The target is an M24 family metallopeptidase from Nocardia terpenica.

Target sequence: MRCGNRSGRSVRLRLQRIRGGISIAHNEVAFSGEPSEIPLRKGDLFGVDVSLKKDGWCGDTQRMWIVGDETSAQARLLNAVGYQAMCLGISLVRPGAEVQSIARQVQAYVESYGFSMLRVASATGHSIGRVHADGWLIPYYEDPSNAGRVLEKGMVITVEPFISAGSGEGVRLQNSTRSAVSADGALTTYWEHVVAVTDTGCEVLDLREGEDVTFYDHRG

Starting binder sequence: SIFFDDDDFDDEDDEDDEDDDDEDVPPASSSSRDLIKAIFDAIAEAAGQDPDDINEFLLRLFKAIEDE

Computed backbone of the complex, before any changes:
């Protein structure tokens, strides 16, 4: 059965029929299933991860913002490095690529700024397609689970390195909305795109209008 | 994000439009792209305003998803 009801789009979205979920990133909280009771303030890093299923296919994407556009130098650098870490990961996706090699290179890039990969349950990439998570978790840091995994044409995965301005140790809160936070209270960030492995590289399936995900290697 | 699981999704939005038998690859501009853009545009507009507007928008977004 096809839904014939059409409504006009607006900048202030009418969201009563969204099928999926969202999570909120907010400073040291890498993701949470509900907004916290602590409101967003000017200078905060925040982000929204939107996961949808439409026409039999799952979409999954994360974007970050700075509230009010002014923030600390550390927050601005962390967020920029987080974005470039995702871009680096995307640039390395190709048939035959070893997942551990991608993870190692992303980790080395992030660590070259004095930041850390955030390590906590569910702070990973994953395969995606007709189901949201179809059995393959992809840490974007060196991990035994990446060993022996090789990308092949037609695979669809997320690229979403989670990073921290501190130690990178994370904890899942037991009495919350499944929140993951940095254990030392340090800021976190992550950006996410879905990519499909092509014959020679990858295609970013959820690229935003005007977005350029080309990685620039500043260490040259 | 892996934060979500399959129990969080409704499978009733599975229109069968695969009459093109050679196409089993997610489209580069999936049907969800316009909706995600609308969500992100609304957030970006709110983020240029008072932080209270962002907080209110996010609460409405969660409620809309939860209520189905």
């Amino acid at each position: 059965m096809r839904c014939g009801n059409r409504s006009g789009r607006s900048v202030r979205l009418r969201l009563q029929r969204i099928r999926g979920g969202i999570s909120i990133a907010h400073n040291e909280v890498a993701f949470s299933g509900e907004p916290s009771e602590i409101p967003l303030r000017k200078g905060d890093l925040f982000g929204v991860d939107v996961s949808l299923k439409k026409d039999g296919w799952c979409g999954d994407t994360q974007r970050m913002w700075i509230v009010g556009d002014e923030t600390s130098a550390q927050a601005r650098l962390l967020n920029a490095v987080g974005y470039q870490a995702m871009c680096l990961g995307i640039s390395l996706v190709r048939p035959g690529a070893e997942v551990q090699s991608i993870a190692r290179q992303v980790q080395a890039y992030v660590e070259s700024y004095g930041f850390s990969m955030l390590r906590v349950a569910s702070a990973t990439g994953h395969s995606i397609g007709r189901v949201h998570a179809d059995g393959w978790l992809i840490p974007y840091y060196e991990d035994p689970s990446n060993a022996g995994r090789v990308l092949e044409k037609g695979m669809v995965i997320t690229v979403e390195p989670f990073i921290s301005a501190g130690s990178g140790e994370g904890v899942r809160l037991q009495n919350s909305t499944r929140s993951a936070v940095s254990a030392d209270g340090a800021l976190t960030t992550y950006w996410e795109h879905v990519v499909a492995v092509t014959d020679t590289g990858c295609e970013v399936l959820d690229l935003r209008e005007g977005e350029d995900v080309t990685f620039y290697d500043h260490r040259g | 994000s892996i934060f979500f699981d399959d129990d969080d999704f409704d499978d009733e939005d599975d229109e069968d439009d695969e009459d093109d038998d050679d196409e089993d690859v997610p489209p580069a501009s999936s049907s969800s792209r316009d909706l995600i853009k609308a969500i992100f545009d609304a957030i970006a507009e709110a983020a240029g305003q008072d932080p209270d507007d962002i907080n209110e928008f996010l609460l409405r977004l969660f409620k809309a998803i939860e209520d189905e």

All structures here are computed, and every statement about binding is a prediction drawn from the modeled interface, not a measurement.

## Mutant 1: positions 1 and 26

With S1->A and P26->Q, predicted affinity is essentially unchanged. The binder's first residue keeps its backbone hydrogen bonds to target D49, D60, H132 and E192, which need no serine hydroxyl. Glutamine only grazes target W57, where proline packed, and the pose shifts. The starting design remains the current lead.

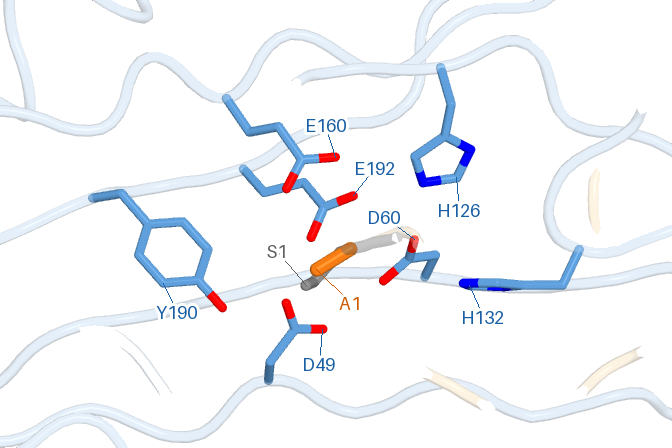
S1->A near target D49, D60, H132 and E192, with the old side chain gray, the new one orange and target residues blue. Dashes in these pictures mark polar contacts in a single prediction; the text counts only contacts that most of the models share.

## Mutant 2: positions 60 and 65

The pair R60->D and I65->L is predicted to bind better and becomes the current lead. In the binder's second helix, residue 65 trades target I22 for L15 and G20 while keeping G21. Residue 60, previously without a steady partner, now brushes target R12. Leucine may fit the shallow, glycine-lined surface better, and aspartate may suit the nearby positive charge, but their effects cannot be separated.

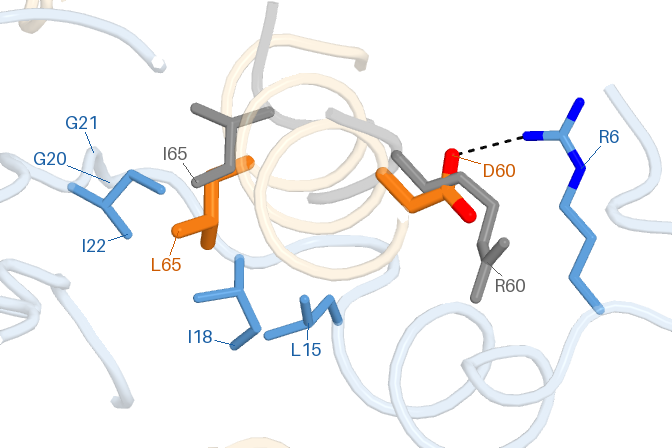
I65->L and R60->D, with target L15, G20, G21 and I22.

## Mutant 3: position 57

F57->L raises predicted affinity and is carried forward. Phenylalanine lay against target G8, which leucine hardly reaches, and binder L61 and F62 also give up some packing. These contacts do not explain the gain.

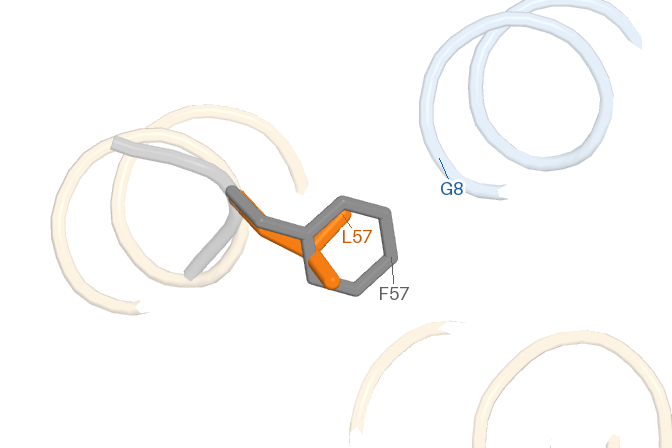
F57->L beside target G8.

## Mutant 4: position 1

S1->V is predicted to be tolerated, without displacing the current lead. Valine gives up serine's side-chain hydrogen bond to target D49 but packs against F31, D49, F162 and Y190. That gain may be offset by the missing bond and by reduced packing of binder I2, F3 and F4.

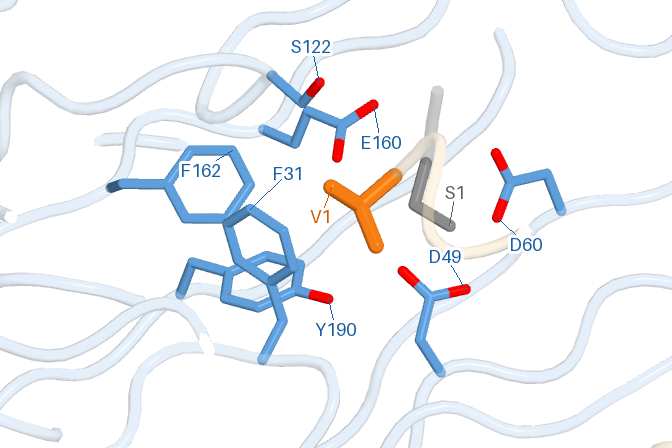
S1->V among target F31, D49, F162 and Y190.

## Mutant 5: position 22

Computed binding holds level with D22->F, which is not kept. Neither side chain at this binder loop position touches the target steadily, so the aromatic ring apparently has nothing to bury against.

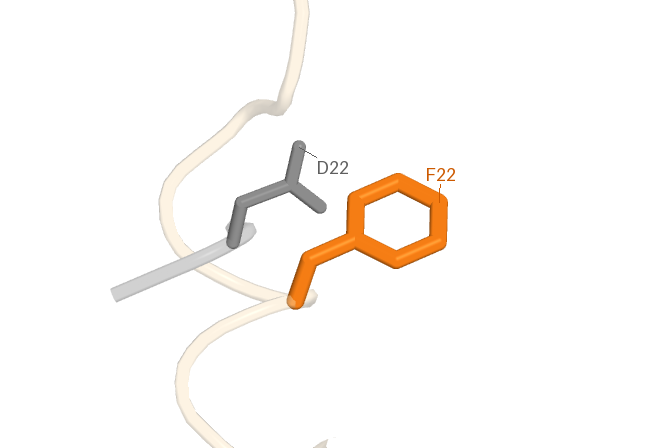
D22->F, with the old binder overlaid on the new pose and no target residue close enough to draw.

## Mutant 6: positions 44 and 45

Together, A44->D and E45->K score about as well as the current lead, which stays. In the binder's first helix, aspartate replaces alanine's packing on target W65 with a hydrogen bond and forms a salt bridge to R63. Lysine loses glutamate's faint contact with target S7. The cost of stripping water from a carboxylate may cancel the value of its new bonds.

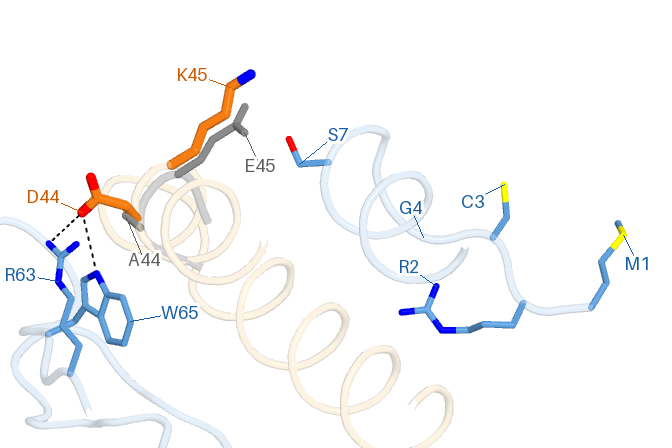
A44->D and E45->K, with target S7, R63 and W65.

## Mutant 7: position 62

F62->Y makes no appreciable difference to predicted affinity and is set aside. The ring still rests on target I22 and P35, though it loses T177, and the added hydroxyl finds no bonding partner on the target.

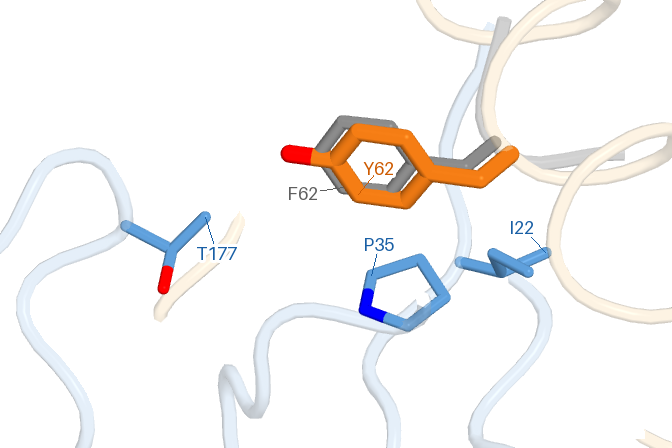
F62->Y near target I22, P35 and T177.

## Mutant 8: positions 37 and 68

Combining K37->L with E68->N is predicted to be advantageous, and both mutations join the current lead. Lysine only skimmed target E209, whereas leucine packs against R208, whose long side chain offers nonpolar surface. At the binder's C-terminus, glutamate had no stable contact. Asparagine hydrogen-bonds to the backbone of target L15 and I18 and packs on R17 and I18, plausibly capping the end of a target helix. Either mutation could account for the gain.

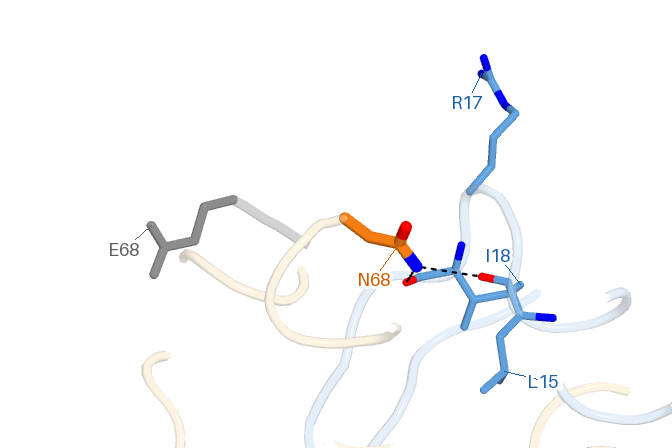
E68->N beside target L15, R17 and I18, with the old binder overlaid on the new pose.

## Mutant 9: position 44

A44->E leaves computed binding about where it was and is not adopted. Like aspartate, glutamate exchanges packing on target W65 for a hydrogen bond to it and a salt bridge to R63. The trade again appears to be even.

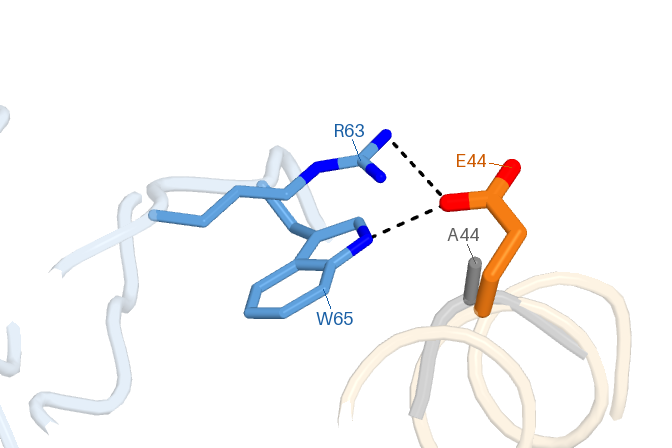
A44->E with target R63 and W65.

## Mutant 10: position 57

L57->H is predicted to bind far worse, so leucine stays. The light contacts with target N5 and G8 disappear, and binder P51 loses target R41. Such small changes hardly explain the drop. Since leucine outperforms both phenylalanine and histidine, a nonaromatic, helix-favoring side chain may help support the binder's own structure here.

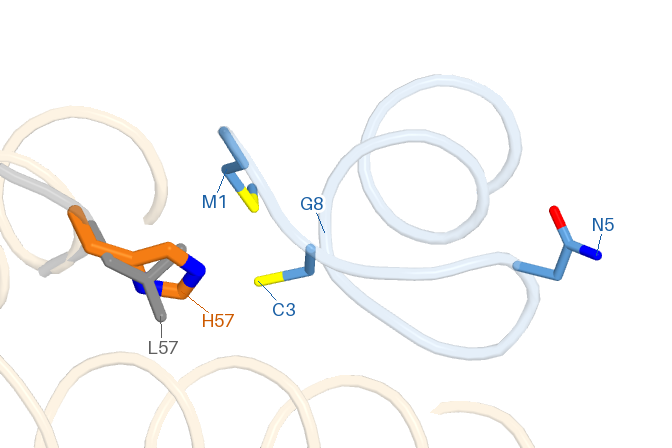
L57->H near target N5 and G8.

## Mutant 11: positions 35 and 55

With L35->K and N55->A, computed binding goes down sharply, and the current lead stands. No reliable pose emerges, so only the old contacts can be read. Binder L35 nestled among target R14, L15, I18 and L52, a largely nonpolar site that would probably disfavor a charge. Binder N55 packed on target P39 and L40 and bonded to the L40 backbone, a bond alanine's side chain cannot make. Either mutation, or both, may be responsible.

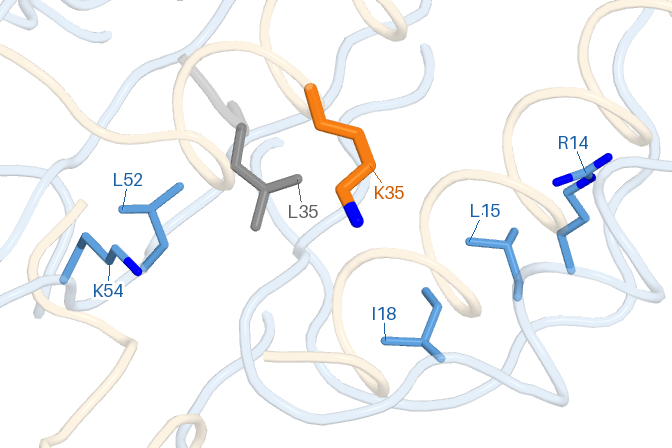
L35->K with target R14, L15, I18 and L52.

## Mutant 12: positions 29, 30, 54 and 59

The set S29->M, S30->K, I54->L and L59->R is superior by the score and becomes the current lead. Neither serine engaged the target consistently. Methionine now packs on target W57, V156 and L205, while lysine forms a salt bridge with E203 and lies against L205. Binder residue 54 keeps target L40, F46 and V67, and residue 59 loses a slight contact with P35. The newly engaged start of the first helix is a plausible source of the gain, though no mutation is tested alone.

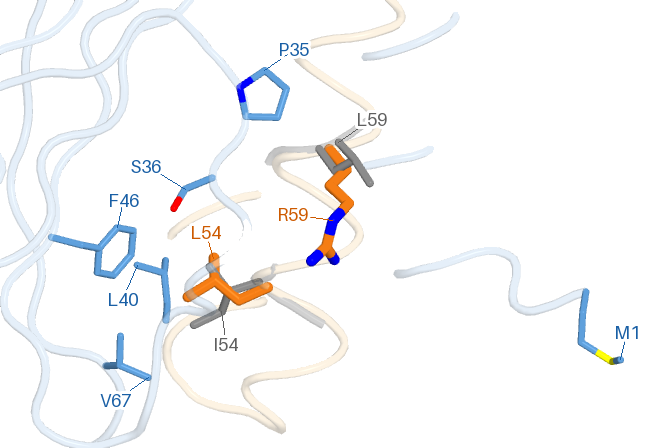
I54->L and L59->R, with target P35, L40, F46 and V67.

## Mutant 13: positions 1 and 62

S1->P with F62->Y is neutral for predicted affinity, and neither is kept. Proline loses most of the terminal hydrogen bonds, retaining the one to target H132, but packs on F31, D49, F162 and Y190. Nonpolar contact seems to compensate. Tyrosine keeps phenylalanine's contacts except target I24.

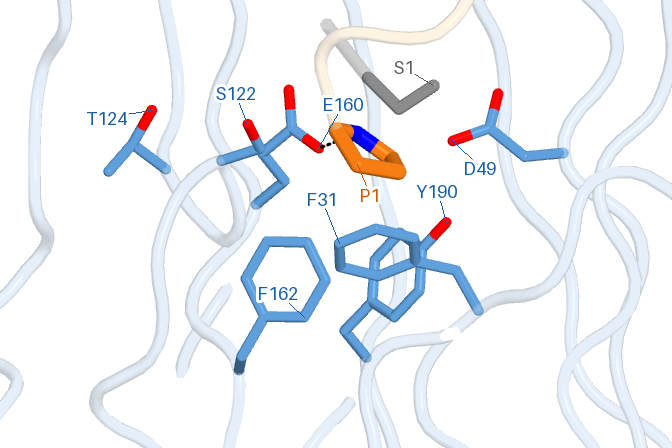
S1->P among target F31, D49, F162 and Y190.

## Mutant 14: positions 13, 31, 40 and 55

Predicted affinity is lower with D13->E, S31->D, F40->L and N55->E, so none is retained. Binder residue 13 stays off the interface, and residue 55 preserves its contacts. Aspartate 31, however, loses serine's hydrogen bonds to target K54 and D55 and brings a like charge close to D55. Leucine 40 keeps target V50, T61 and R63 but no longer reaches Q62 or W65. Repulsion and reduced packing are both reasonable suspects.

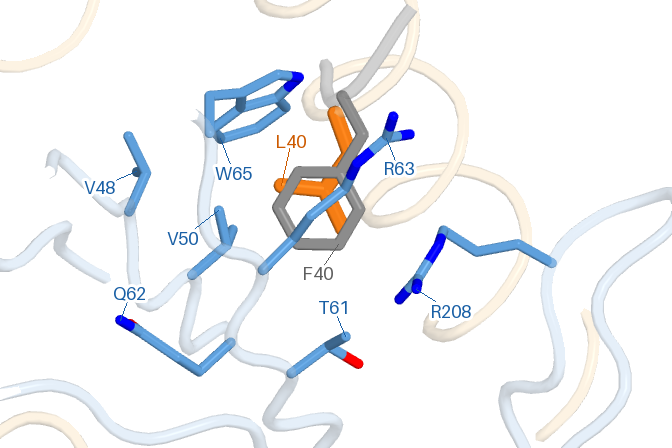
F40->L with target V50, T61, Q62, R63 and W65.

## Mutant 15: positions 4, 42, 43 and 65

F4->S, A42->Q, I43->S and L65->W are together predicted to be severely damaging, and the current lead is unchanged. Binder residue 4 loses its packing on target G21, I22 and S51. Residue 43 keeps target W65 but loses F46 and V48, while residue 42 moves from S7 to V11. Tryptophan 65 gains target I22, V50 and L52 and a hydrogen bond to the I18 backbone. Losing hydrophobic anchors probably outweighs these additions, although the bulky indole could itself disturb the fit.

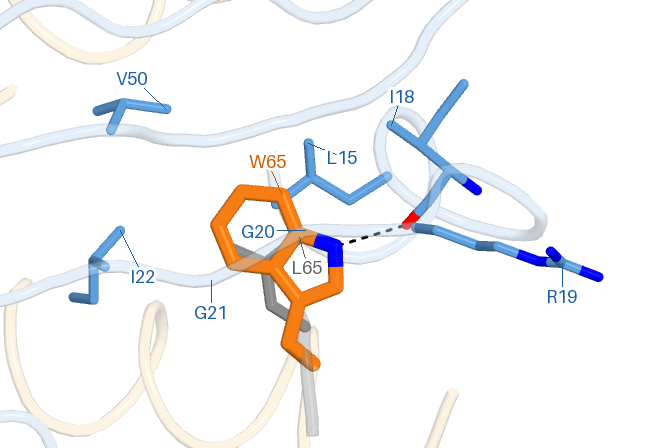
L65->W among target L15, I18, G20, G21, I22 and V50.

## Mutant 16: positions 1, 28, 35 and 62

A mutant carrying S1->I, A28->K, L35->S and F62->Y is predicted to bind about as well as the current lead, which it does not replace. Isoleucine trades several hydrogen bonds for packing on target F31, D49, F162 and Y190. Lysine settles against target W57, and tyrosine again loses I24. Serine 35 surrenders nearly all of leucine's packing, so leucine is dispensable in this combination, perhaps because other mutations compensate.

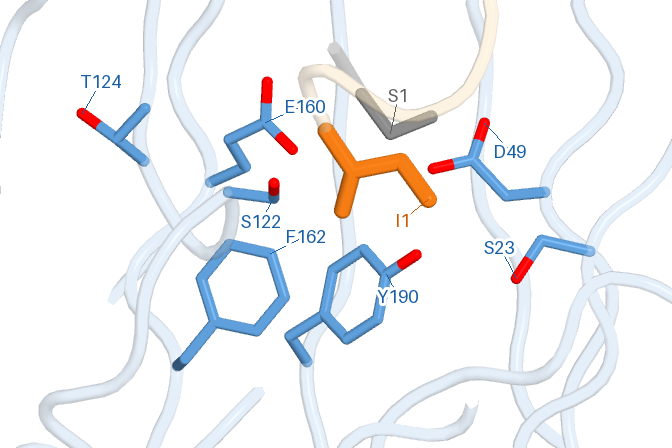
S1->I near target D49, F162 and Y190.

## Mutant 17: position 37

L37->F has no clear effect on computed binding and is not kept. The ring retains target R208 and adds D206. Meanwhile, binder R33 loses D206 and moves its hydrogen bond from the backbone of target L207 to that of L205, suggesting that contacts are redistributed rather than improved.

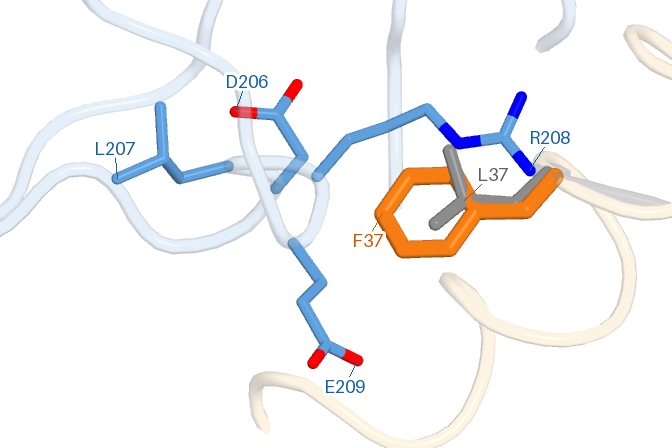
L37->F beside target D206 and R208.

## What this target wants

The best design is mutant 12, predicted to bind far better than the start, with a confidently modeled interface. It carries S29->M, S30->K, K37->L, I54->L, F57->L, L59->R, R60->D, I65->L and E68->N.

Final binder sequence: SIFFDDDDFDDEDDEDDEDDDDEDVPPAMKSSRDLILAIFDAIAEAAGQDPDDLNELLRDLFKALEDN

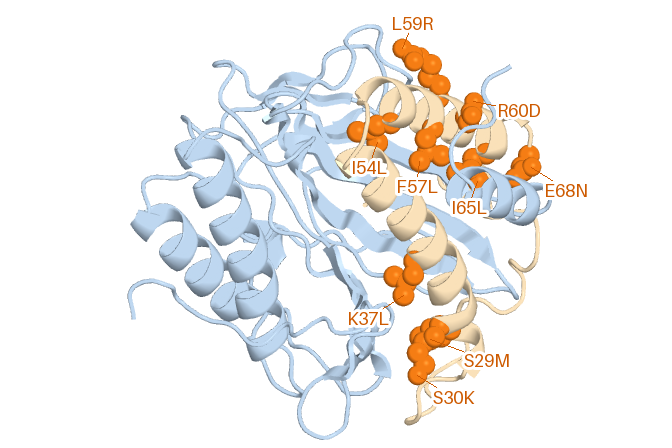
The final complex, with the target pale blue, the binder pale orange and side chains that differ from the start as orange spheres.

The predictions favor an N-terminal loop reaching into the target's acidic, histidine-containing pocket, backed by two helices with hydrophobic faces. Position 1 bonds largely through its backbone and accepts small or aliphatic residues, while binder I2, F3 and F4 supply nonpolar packing. Binder I36, I39, F40 and I43 cover the target strands around V48, V50, L52 and W65. Binder L54, L58, F62 and L65 extend this contact from target L40 and F46 to I22 and L15, with tyrosine also tolerated at 62.

Around this core, the favored binder has methionine at 29 against target W57 and L205, leucine or phenylalanine at 37 against R208, and leucine at 57. Its polar residues have matching target partners: K30 with E203, S31 with K54 and D55, D60 with R12, and N55 and N68 with exposed backbone. Most of these preferences come from grouped mutations or modeled contacts alone.

The clearest substitution to avoid is histidine at binder position 57. The predictions also argue, less specifically, against shrinking the hydrophobes at 4, 40 and 43, placing an acid at 31, or combining lysine at 35 with alanine at 55. An extra salt bridge at 44 or an aromatic ring at 22 brings no predicted benefit.